Interviewer: We start with an antibody Fv against the bacterial ribonuclease VapC22.

The target sequence is: MKLPLCLQVQMMKYLLDTHILLWAASDSPKLNLAIRQILENKNNELYFSVVNIWEIAIKKSIGKLHLPIPTSAFRRLLLENGYRELAITGTHAMATETLPFIHNDPFDRMLIAQAQQEGLLLLSADSKVQAYGDCVAKI

The starting design is: VH: EVQLVESGGGLVQPGGSLRLSCAASGFTFAEYNMNWVRQAPGKGLEWVSWIQIIEGNTYYADSVKGRFTISRDNAKNSLSLQMNSLRDEDTAVYYCARSGMTRSRNGREVWGQGTTVTVSS VL: DIQMTQSPSSVSASVGDRVTITCRASQGIYSYLAWYQQKPGKAPKFLIYAASNLASGVPSRFSGSGSGTDFTLTISSLQPEDFATYYCLQYATAVRTFGGGTKVEIK

Folding the sequences together gives this model.
């Protein structure tokens, strides 16, 4: 039996969902204390996905996200503050095919697949995302 | 050079109103969370209010909630504090400060030099 | 609101002394505590964040420790420019609160 990559190795490598990423950028009190502790710990490697950037761009364009700065400036801000960018690969996309249908949001499903494939722990406050268990941080 | 300059302080009677401004320069104002902090004469620091970059949400200390309103104008690079129903205990130097995101506070915090508000009969 | 109790309220010390300042939170705040230095007539200066991380440009004689409810700022060898008032700040909650301050005075 082979353990998922995220359970085998890098307990200090996190991928953020889009809500957590936006809350981090605004230093929002909506971040629960456990998540804030993870984000403030300099030993942890923090990732955002191109999926996050794409979701933000879409939501801004349809008026569902109030972010007064351009998406390009937001991406630059993350990189300048020590976040690492994770690209989408064909392997990530194909991995979404076999995910259980616990959650229907295509952005979150891609993030879950990326976390599984890349050995990252996904940070999310969404109970449906947390229900995936493997490679989703218990917070 | 990154600078924050407060203005609008002065002498006002109890029950009166005053609007403070903070002019920002040397950085992209819209990218930073902004704060008001005050210090009464001979007293310690009290955090008053802050306003976020992303959610547009505002937060207030209980001592000022309902009387003070924080706002920002990203086009003019300015932060404001509208102070209504002023009380003697609101007498203080008011500082404006920018703050950064969670994790990355180092090198991001900048303070102005303050503006004085005096509330007396 | 989380109350921050800072002690002592003042300390008299000589150049070269080790100075220790404490801060206690009324509830657990993990490590969401900052330390500030303020000289008369000046804005506060940011010293330490996340309880123990020195801000850029802060001399290594300053250090912070603690987690949960009990926190300490230490100046290992006091210098003439260190005579000031020091404040802790909790930023675990939306309503952020300062400690009452500790004035470090020349003996």
């Amino acid at each position: 039996m082979k353990l998922p990559l995220c359970l085998q190795v890098q307990m200090m490598k996190y991928l953020l969902d889009t809500h957590i990423l936006l809350w981090a950028a605004s230093d929002s009190p909506k971040l629960n204390l456990a998540i804030r502790q993870i984000l403030e710990n300099k030993n942890n490697e923090l990732y955002f996905s191109v999926v996050n950037i794409w979701e933000i761009a879409i939501k801004k364009s349809i008026g569902k996200l109030h972010l007064p700065i351009p998406t390009s400036a937001f991406r630059r801000l993350l990189l300048e503050n020590g976040y690492r960018e994770l690209a989408i690969t064909g392997t990530h996309a194909m991995a979404t095919e076999t995910l259980p249908f616990i959650h229907n949001d295509p952005f979150d499903r891609m993030l879950i697949a990326q976390a599984q494939q890349e050995g990252l722990l996904l940070l999310s406050a969404d109970s449906k995302v947390q229900a995936y268990g493997d490679c989703v941080a218990k917070i | 050079e990154v600078q924050l300059v407060e203005s609008g302080g002065g002498l006002v009677q109890p029950g009166g109103s005053l609007r403070l401004s903070c002019a920002a320069s040397g950085f992209t104002f819209a990218e930073y969370n902004m704060n008001w902090v005050r210090q009464a004469p001979g007293k310690g620091l009290e955090w008053v209010s802050w306003i976020q970059i992303i959610e547009g949400n505002t937060y207030y200390a209980d001592s000022v909630k309902g009387r003070f309103t924080i706002s920002r104008d990203n086009a003019k690079n300015s932060l404001s504090l509208q102070m209504n129903s002023l009380r003697d205990e609101d007498t203080a130097v008011y500082y404006c400060a920018r703050s950064g995101m969670t994790r990355s506070r180092n090198g991001r915090e900048v303070w102005g030099q303050g503006t004085t508000v005096t509330v007396s009969s | 609101d989380i109350q921050m109790t800072q002690s002592p309220s003042s300390v008299s010390a000589s150049v070269g002394d080790r100075v220790t300042i404490t801060c206690r939170a009324s509830q657990g705040i993990y490590s969401y505590l900052a330390w500030y230095q303020q000289k008369p007539g000046k804005a506060p200066k940011f010293l330490i964040y996340a309880a123990s991380n020195l801000a850029s440009g802060v001399p290594s004689r300053f250090s912070g420790s603690g987690s949960g409810t009990d926190f300490t700022l230490t100046i290992s060898s006091l210098q003439p420019e260190d005579f000031a008032t020091y404040y802790c700040l909790q930023y675990a909650t939306a309503v952020r609160t300062f400690g009452g301050g500790t004035k470090v005075e020349i003996k």

How does it sit?

Designer: All structures and effects on binding here are computed predictions, not measurements. HC and LC mark the antibody's heavy and light chains, each numbered sequentially; residues without a prefix are the target's.

In CDR-H3, HC M101 rests against A25, L77 and N81, while HC T102 pairs its backbone with A24. CDR-H2 lies along the stretch from A25 to P29. Salt bridges join HC E31 to R76 and LC R96 to D27, and CDR-L1 covers the helix carrying L33 and Q37.

Interviewer: What does the mutation HC R103G do?

Designer: This CDR-H3 arginine hydrogen-bonds to the backbones of L39, N41 and N44 and leans on L46. Replacing it is predicted to be helpful, and the mutant becomes the current lead. The glycine backbone bonds to E40 and HC M101 reaches A24, although HC R105 loses its salt bridges. Glycine probably lets the loop settle more comfortably.

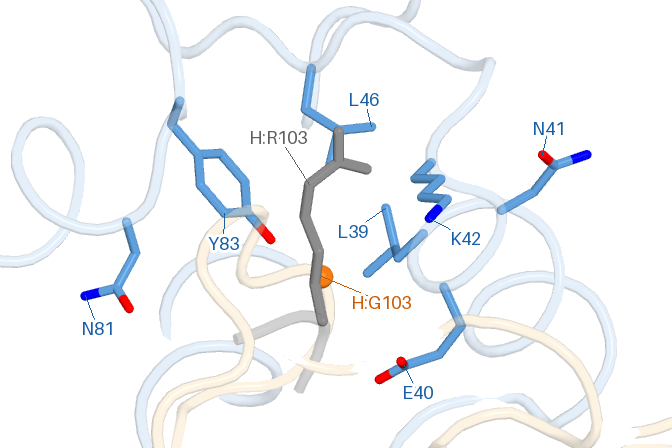
HC R103G near L39, E40, N41 and L46, with the old side chain in gray, the new residue in orange and target residues in blue. Dashes in these pictures mark polar contacts in a single prediction; only those that persist from model to model count as bonds in the text.

Interviewer: And HC G100H, in the same loop?

Designer: The glycine only grazes D27. Histidine is predicted to be harmless but brings no gain, so the current lead stays. It too just grazes D27. New contacts from CDR-H1 may be offset by HC M101 and HC T102 losing interactions with A24.

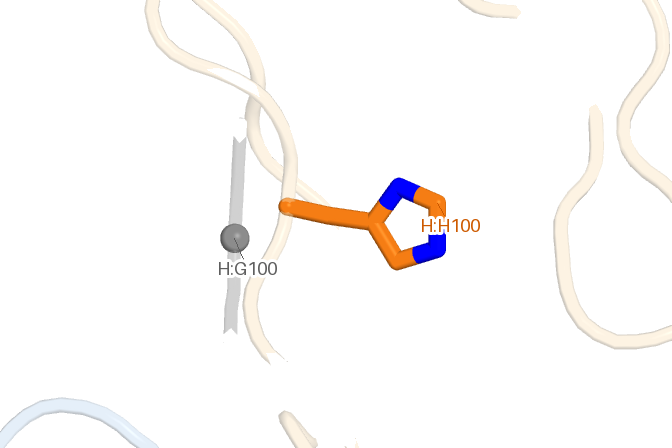
HC G100H, with no target residue close enough to draw.

Interviewer: How does HC A30I fare?

Designer: This CDR-H1 alanine just reaches I69. The mutant is level by the score and is set aside. Isoleucine does rest on I69, but contacts with H66 and E40 disappear elsewhere, perhaps cancelling the benefit.

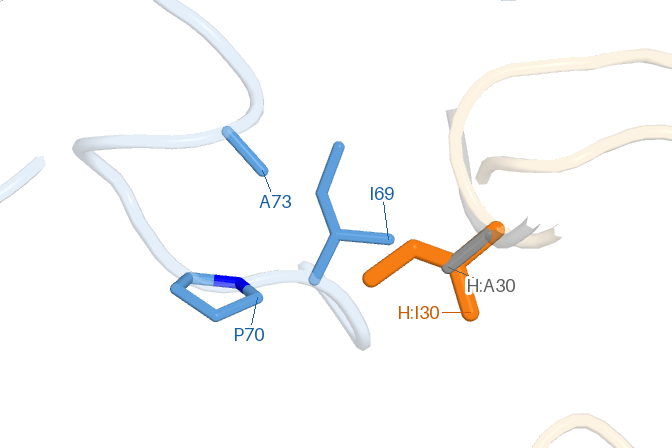
HC A30I beside I69, P70 and A73.

Interviewer: What about HC Q52Y in CDR-H2?

Designer: The glutamine lies against S26 and hydrogen-bonds to the backbones of S26 and D27. Tyrosine is predicted to be very harmful. No reliable pose emerges, so I can only infer that the ring is too bulky this close to the target's backbone.

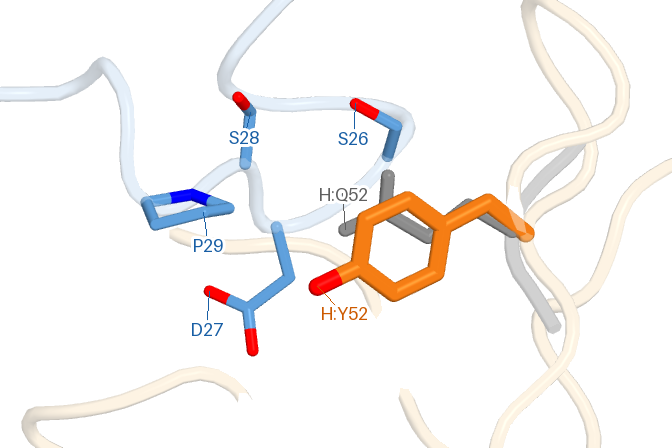
HC Q52Y beside S26, D27, S28 and P29.

Interviewer: And HC Q52H/M101H?

Designer: That replaces the same glutamine, plus a methionine nestled among A24, A25, L77, L78, N81 and Y83. The mutant is far inferior by the score, again without a dependable pose. A ring may crowd the first site, or a polar group may suit the greasy second site poorly; the effects cannot be separated.

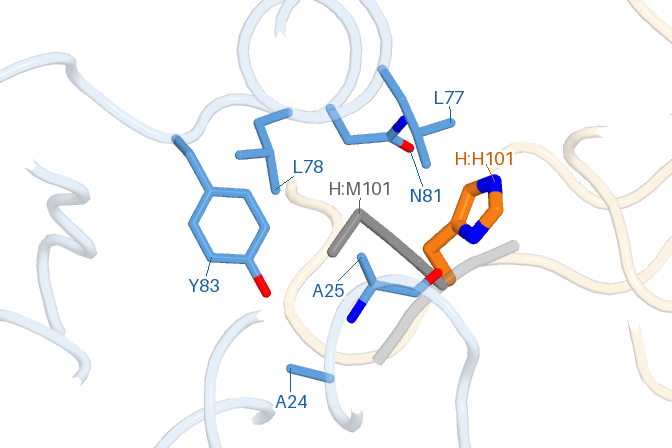
HC M101H among A24, A25, L77, L78 and Y83.

Interviewer: What happens with HC Q52S?

Designer: It shortens the side chain that bonds to S26 and D27. The change is predicted to be harmless, without displacing the current lead. Serine still touches S26 but makes neither bond, which suggests that fitting the space matters more than those bonds do.

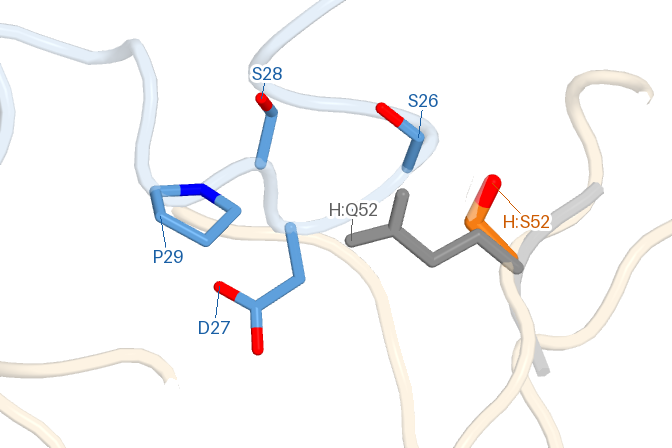
HC Q52S beside S26, D27, S28 and P29.

Interviewer: How about HC Q52D/T102I?

Designer: Besides that glutamine, this changes a threonine that bonds to D27 and sits among A24, L31, L39 and E40. The pair ties by the score and is not kept. Aspartate touches S26, while isoleucine preserves the backbone bonds to A24 and Y83 and trades the D27 bond for broader packing. Backbone placement may count for more here than the hydroxyl.

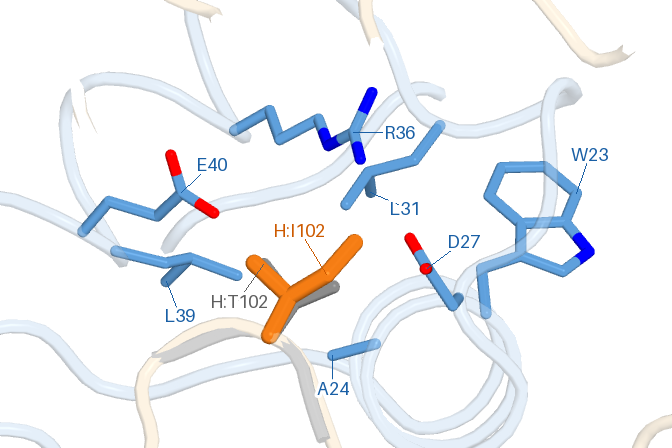
HC T102I among A24, D27, L31, R36, L39 and E40.

Interviewer: On the light chain, what does LC S31R/N53G do?

Designer: The CDR-L1 serine skims Q37, and the CDR-L2 asparagine touches K42 and bonds to the E40 backbone. This mutant is inferior by the score. Neither new residue holds a consistent contact, and LC Y32 stops packing against Q37, so the pair seems to give up interactions for nothing in return.

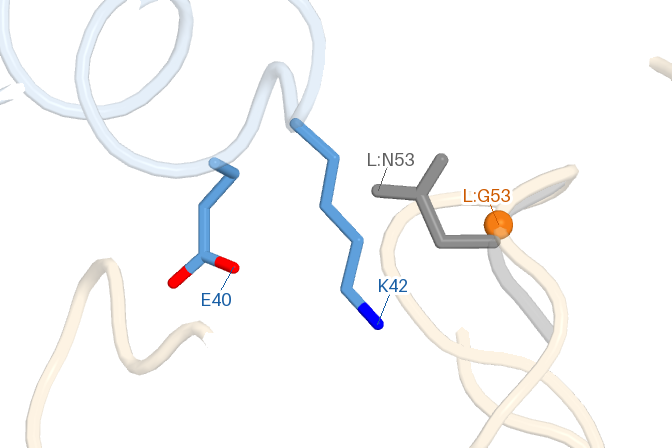
LC N53G near E40 and K42.

Interviewer: And HC W50F/LC Y91K?

Designer: The tryptophan lies against D27, while the CDR-L3 tyrosine hardly reaches R36 and E40. Together the mutations are predicted to be helpful, and both enter the current lead. Lysine forms a salt bridge with D27 and its backbone bonds to R36; phenylalanine only brushes S26 and D27. The charge pair is a plausible cause, perhaps with room provided by the smaller ring, but neither mutation is seen alone.

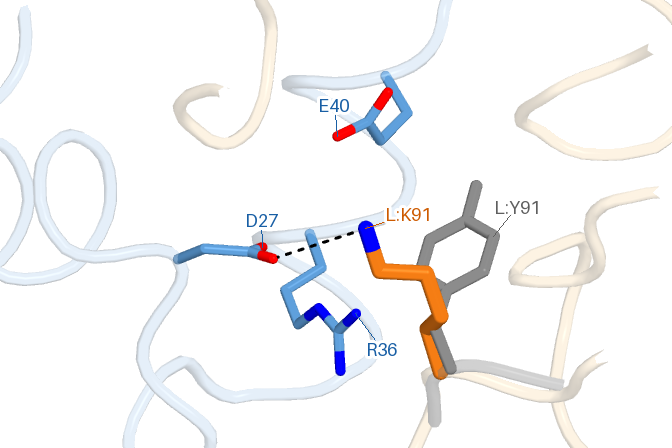
LC Y91K near D27, R36 and E40.

Interviewer: What comes of HC Y59I?

Designer: This CDR-H2 tyrosine rests on P29. The swap is neutral by the score, so tyrosine stays. Isoleucine also covers P29, suggesting that the contact needs no aromatic ring.

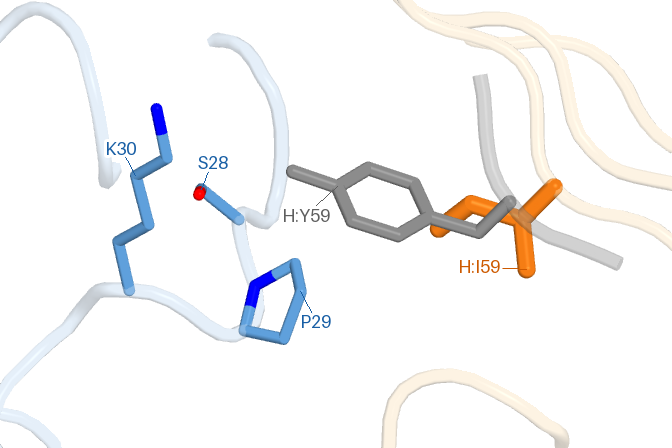
HC Y59I beside S28, P29 and K30.

Interviewer: What does HC G100H do in the current lead?

Designer: The glycine still only grazes D27. This time the mutant is superior by the score, and histidine is carried forward. Its own contact remains marginal, while LC N53 regains a bond to the E40 backbone. The contacts do not really explain the gain, but it appears to depend on having HC W50F/LC Y91K in place.

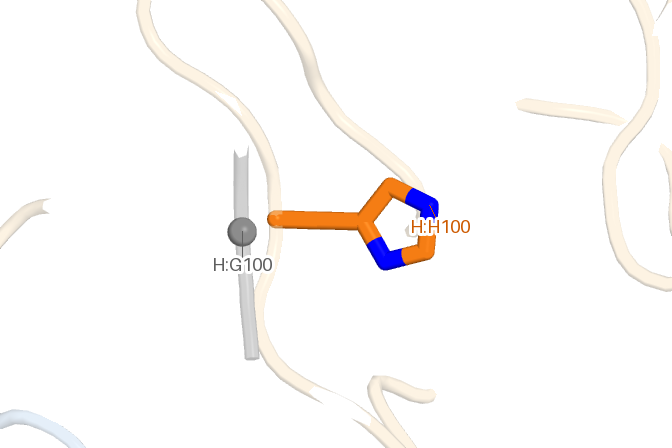
HC G100H, with no target residue within drawing range.

Interviewer: How does HC F50L/LC A94V compare?

Designer: The phenylalanine brushes S26 and D27, and the CDR-L3 alanine sits on P29. The combination is predicted to be very harmful. Valine keeps the P29 contact, but leucine has no stable partner on the target and LC K91 loses its salt bridge. Either mutation could be disturbing the arrangement around D27.

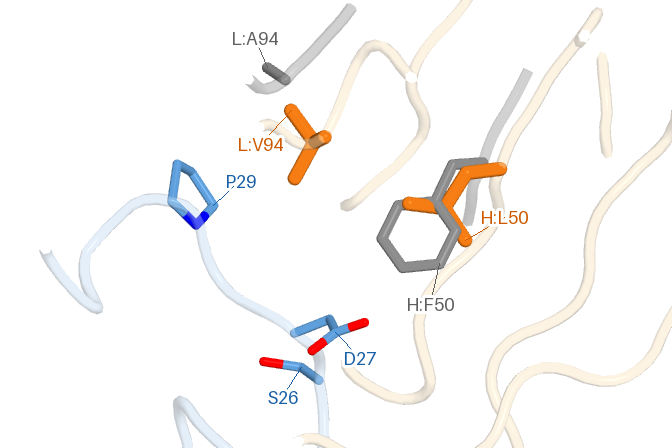
HC F50L/LC A94V near S26, D27 and P29.

Interviewer: And HC Y59P/LC Y30T?

Designer: These tyrosines cover P29 and L33, respectively. Replacing both is predicted to be harmless, and the current lead stands. Proline lets go of P29, threonine still meets L33, and CDR-H2 contacts shift. Neither ring seems essential.

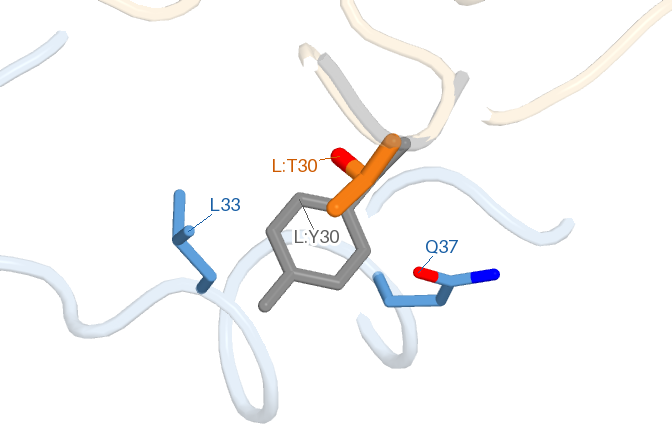
LC Y30T beside L33 and Q37.

Interviewer: What about HC G103L?

Designer: The glycine bonds to E40 through its backbone. By the score, leucine is far inferior. It moves onto A24, A25, L77, L78 and Y83, the patch used by HC M101, which loses A24 and A25. Its many contacts probably come from shifting the loop out of register.

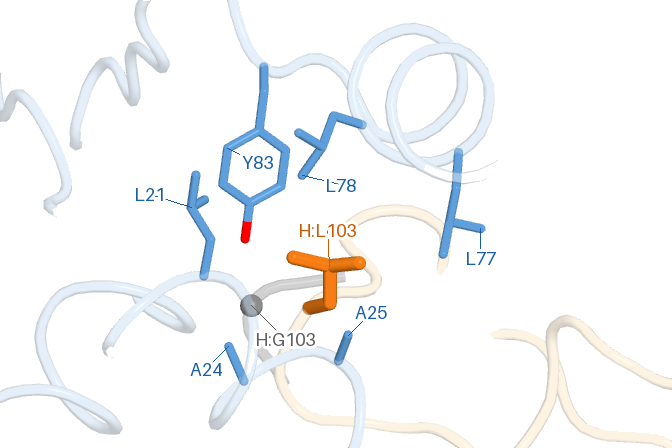
HC G103L near A24, A25, L77, L78 and Y83, with the old binder laid onto the new pose.

Interviewer: How does HC Y59K/LC Y30L fare?

Designer: These are again the tyrosines on P29 and L33. This pair is predicted to be harmful. Leucine meets L33 and Q37, lysine scarcely reaches P29, and the salt bridge from LC K91 to D27 disappears. Since the proline mutant tolerates losing P29, I suspect the added charge or the lost bridge, though either mutation could be responsible.

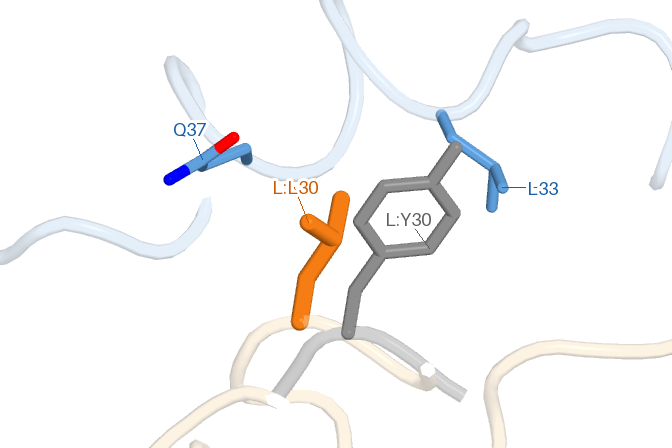
LC Y30L beside L33 and Q37.

Interviewer: And HC I53W/LC Y32A?

Designer: The CDR-H2 isoleucine touches A25 and L67. The CDR-L1 tyrosine lies along L33, R36 and Q37, bonding to that helix's backbone. The mutant is superior by the score and becomes the current lead. Tryptophan bonds to the A25 backbone and spreads across L67, P68, I69, F74 and L77, while alanine keeps only faint contact. Filling that hydrophobic patch plausibly outweighs losing the tyrosine, but the credit belongs to the pair.

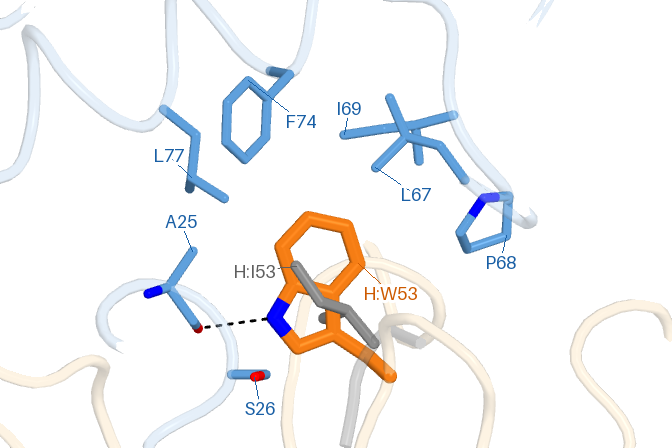
HC I53W among A25, L67, P68, I69, F74 and L77.

Interviewer: Which design ranks highest overall?

Designer: The one combining HC W50F/I53W/G100H/R103G with LC Y32A/Y91K. It is far superior to the start by the score, and its interface is predicted with confidence.

Its sequence is: VH: EVQLVESGGGLVQPGGSLRLSCAASGFTFAEYNMNWVRQAPGKGLEWVSFIQWIEGNTYYADSVKGRFTISRDNAKNSLSLQMNSLRDEDTAVYYCARSHMTGSRNGREVWGQGTTVTVSS VL: DIQMTQSPSSVSASVGDRVTITCRASQGIYSALAWYQQKPGKAPKFLIYAASNLASGVPSRFSGSGSGTDFTLTISSLQPEDFATYYCLQKATAVRTFGGGTKVEIK

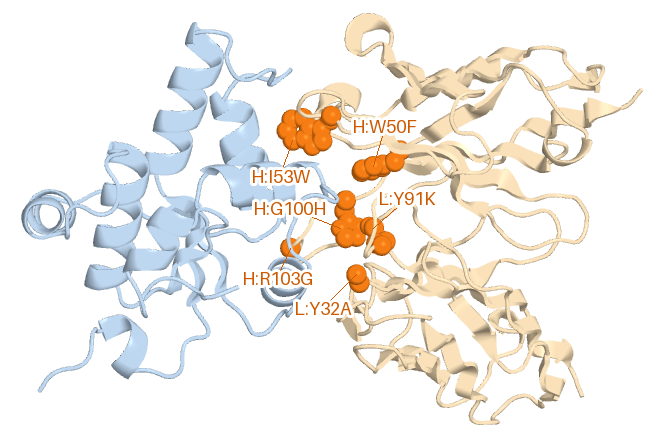
The whole final complex, with the target in pale blue, the binder in pale orange and side chains that differ from the start as orange spheres.

Interviewer: So what does this target want from a binder?

Designer: The predictions favor hydrophobic side chains on neighboring patches: HC W53 toward L67, I69 and F74, and HC M101 toward L77, L78 and Y83. They favor a CDR-H3 held by the backbone bonds of HC T102, where isoleucine also fits, followed by glycine at HC 103. D27 is met by positive charges from LC K91 and LC R96, in a design that also carries HC F50 and HC H100, while acidic HC E31 pairs with R76.

HC 52 appears to need a small or slender polar side chain, whereas HC 30, HC 59 and LC 30 allow some variety. The predictions argue against rings at HC 52, bulk at HC 103, stripping the light chain's contacts around E40 and K42, and combinations that cost LC K91 its salt bridge with D27.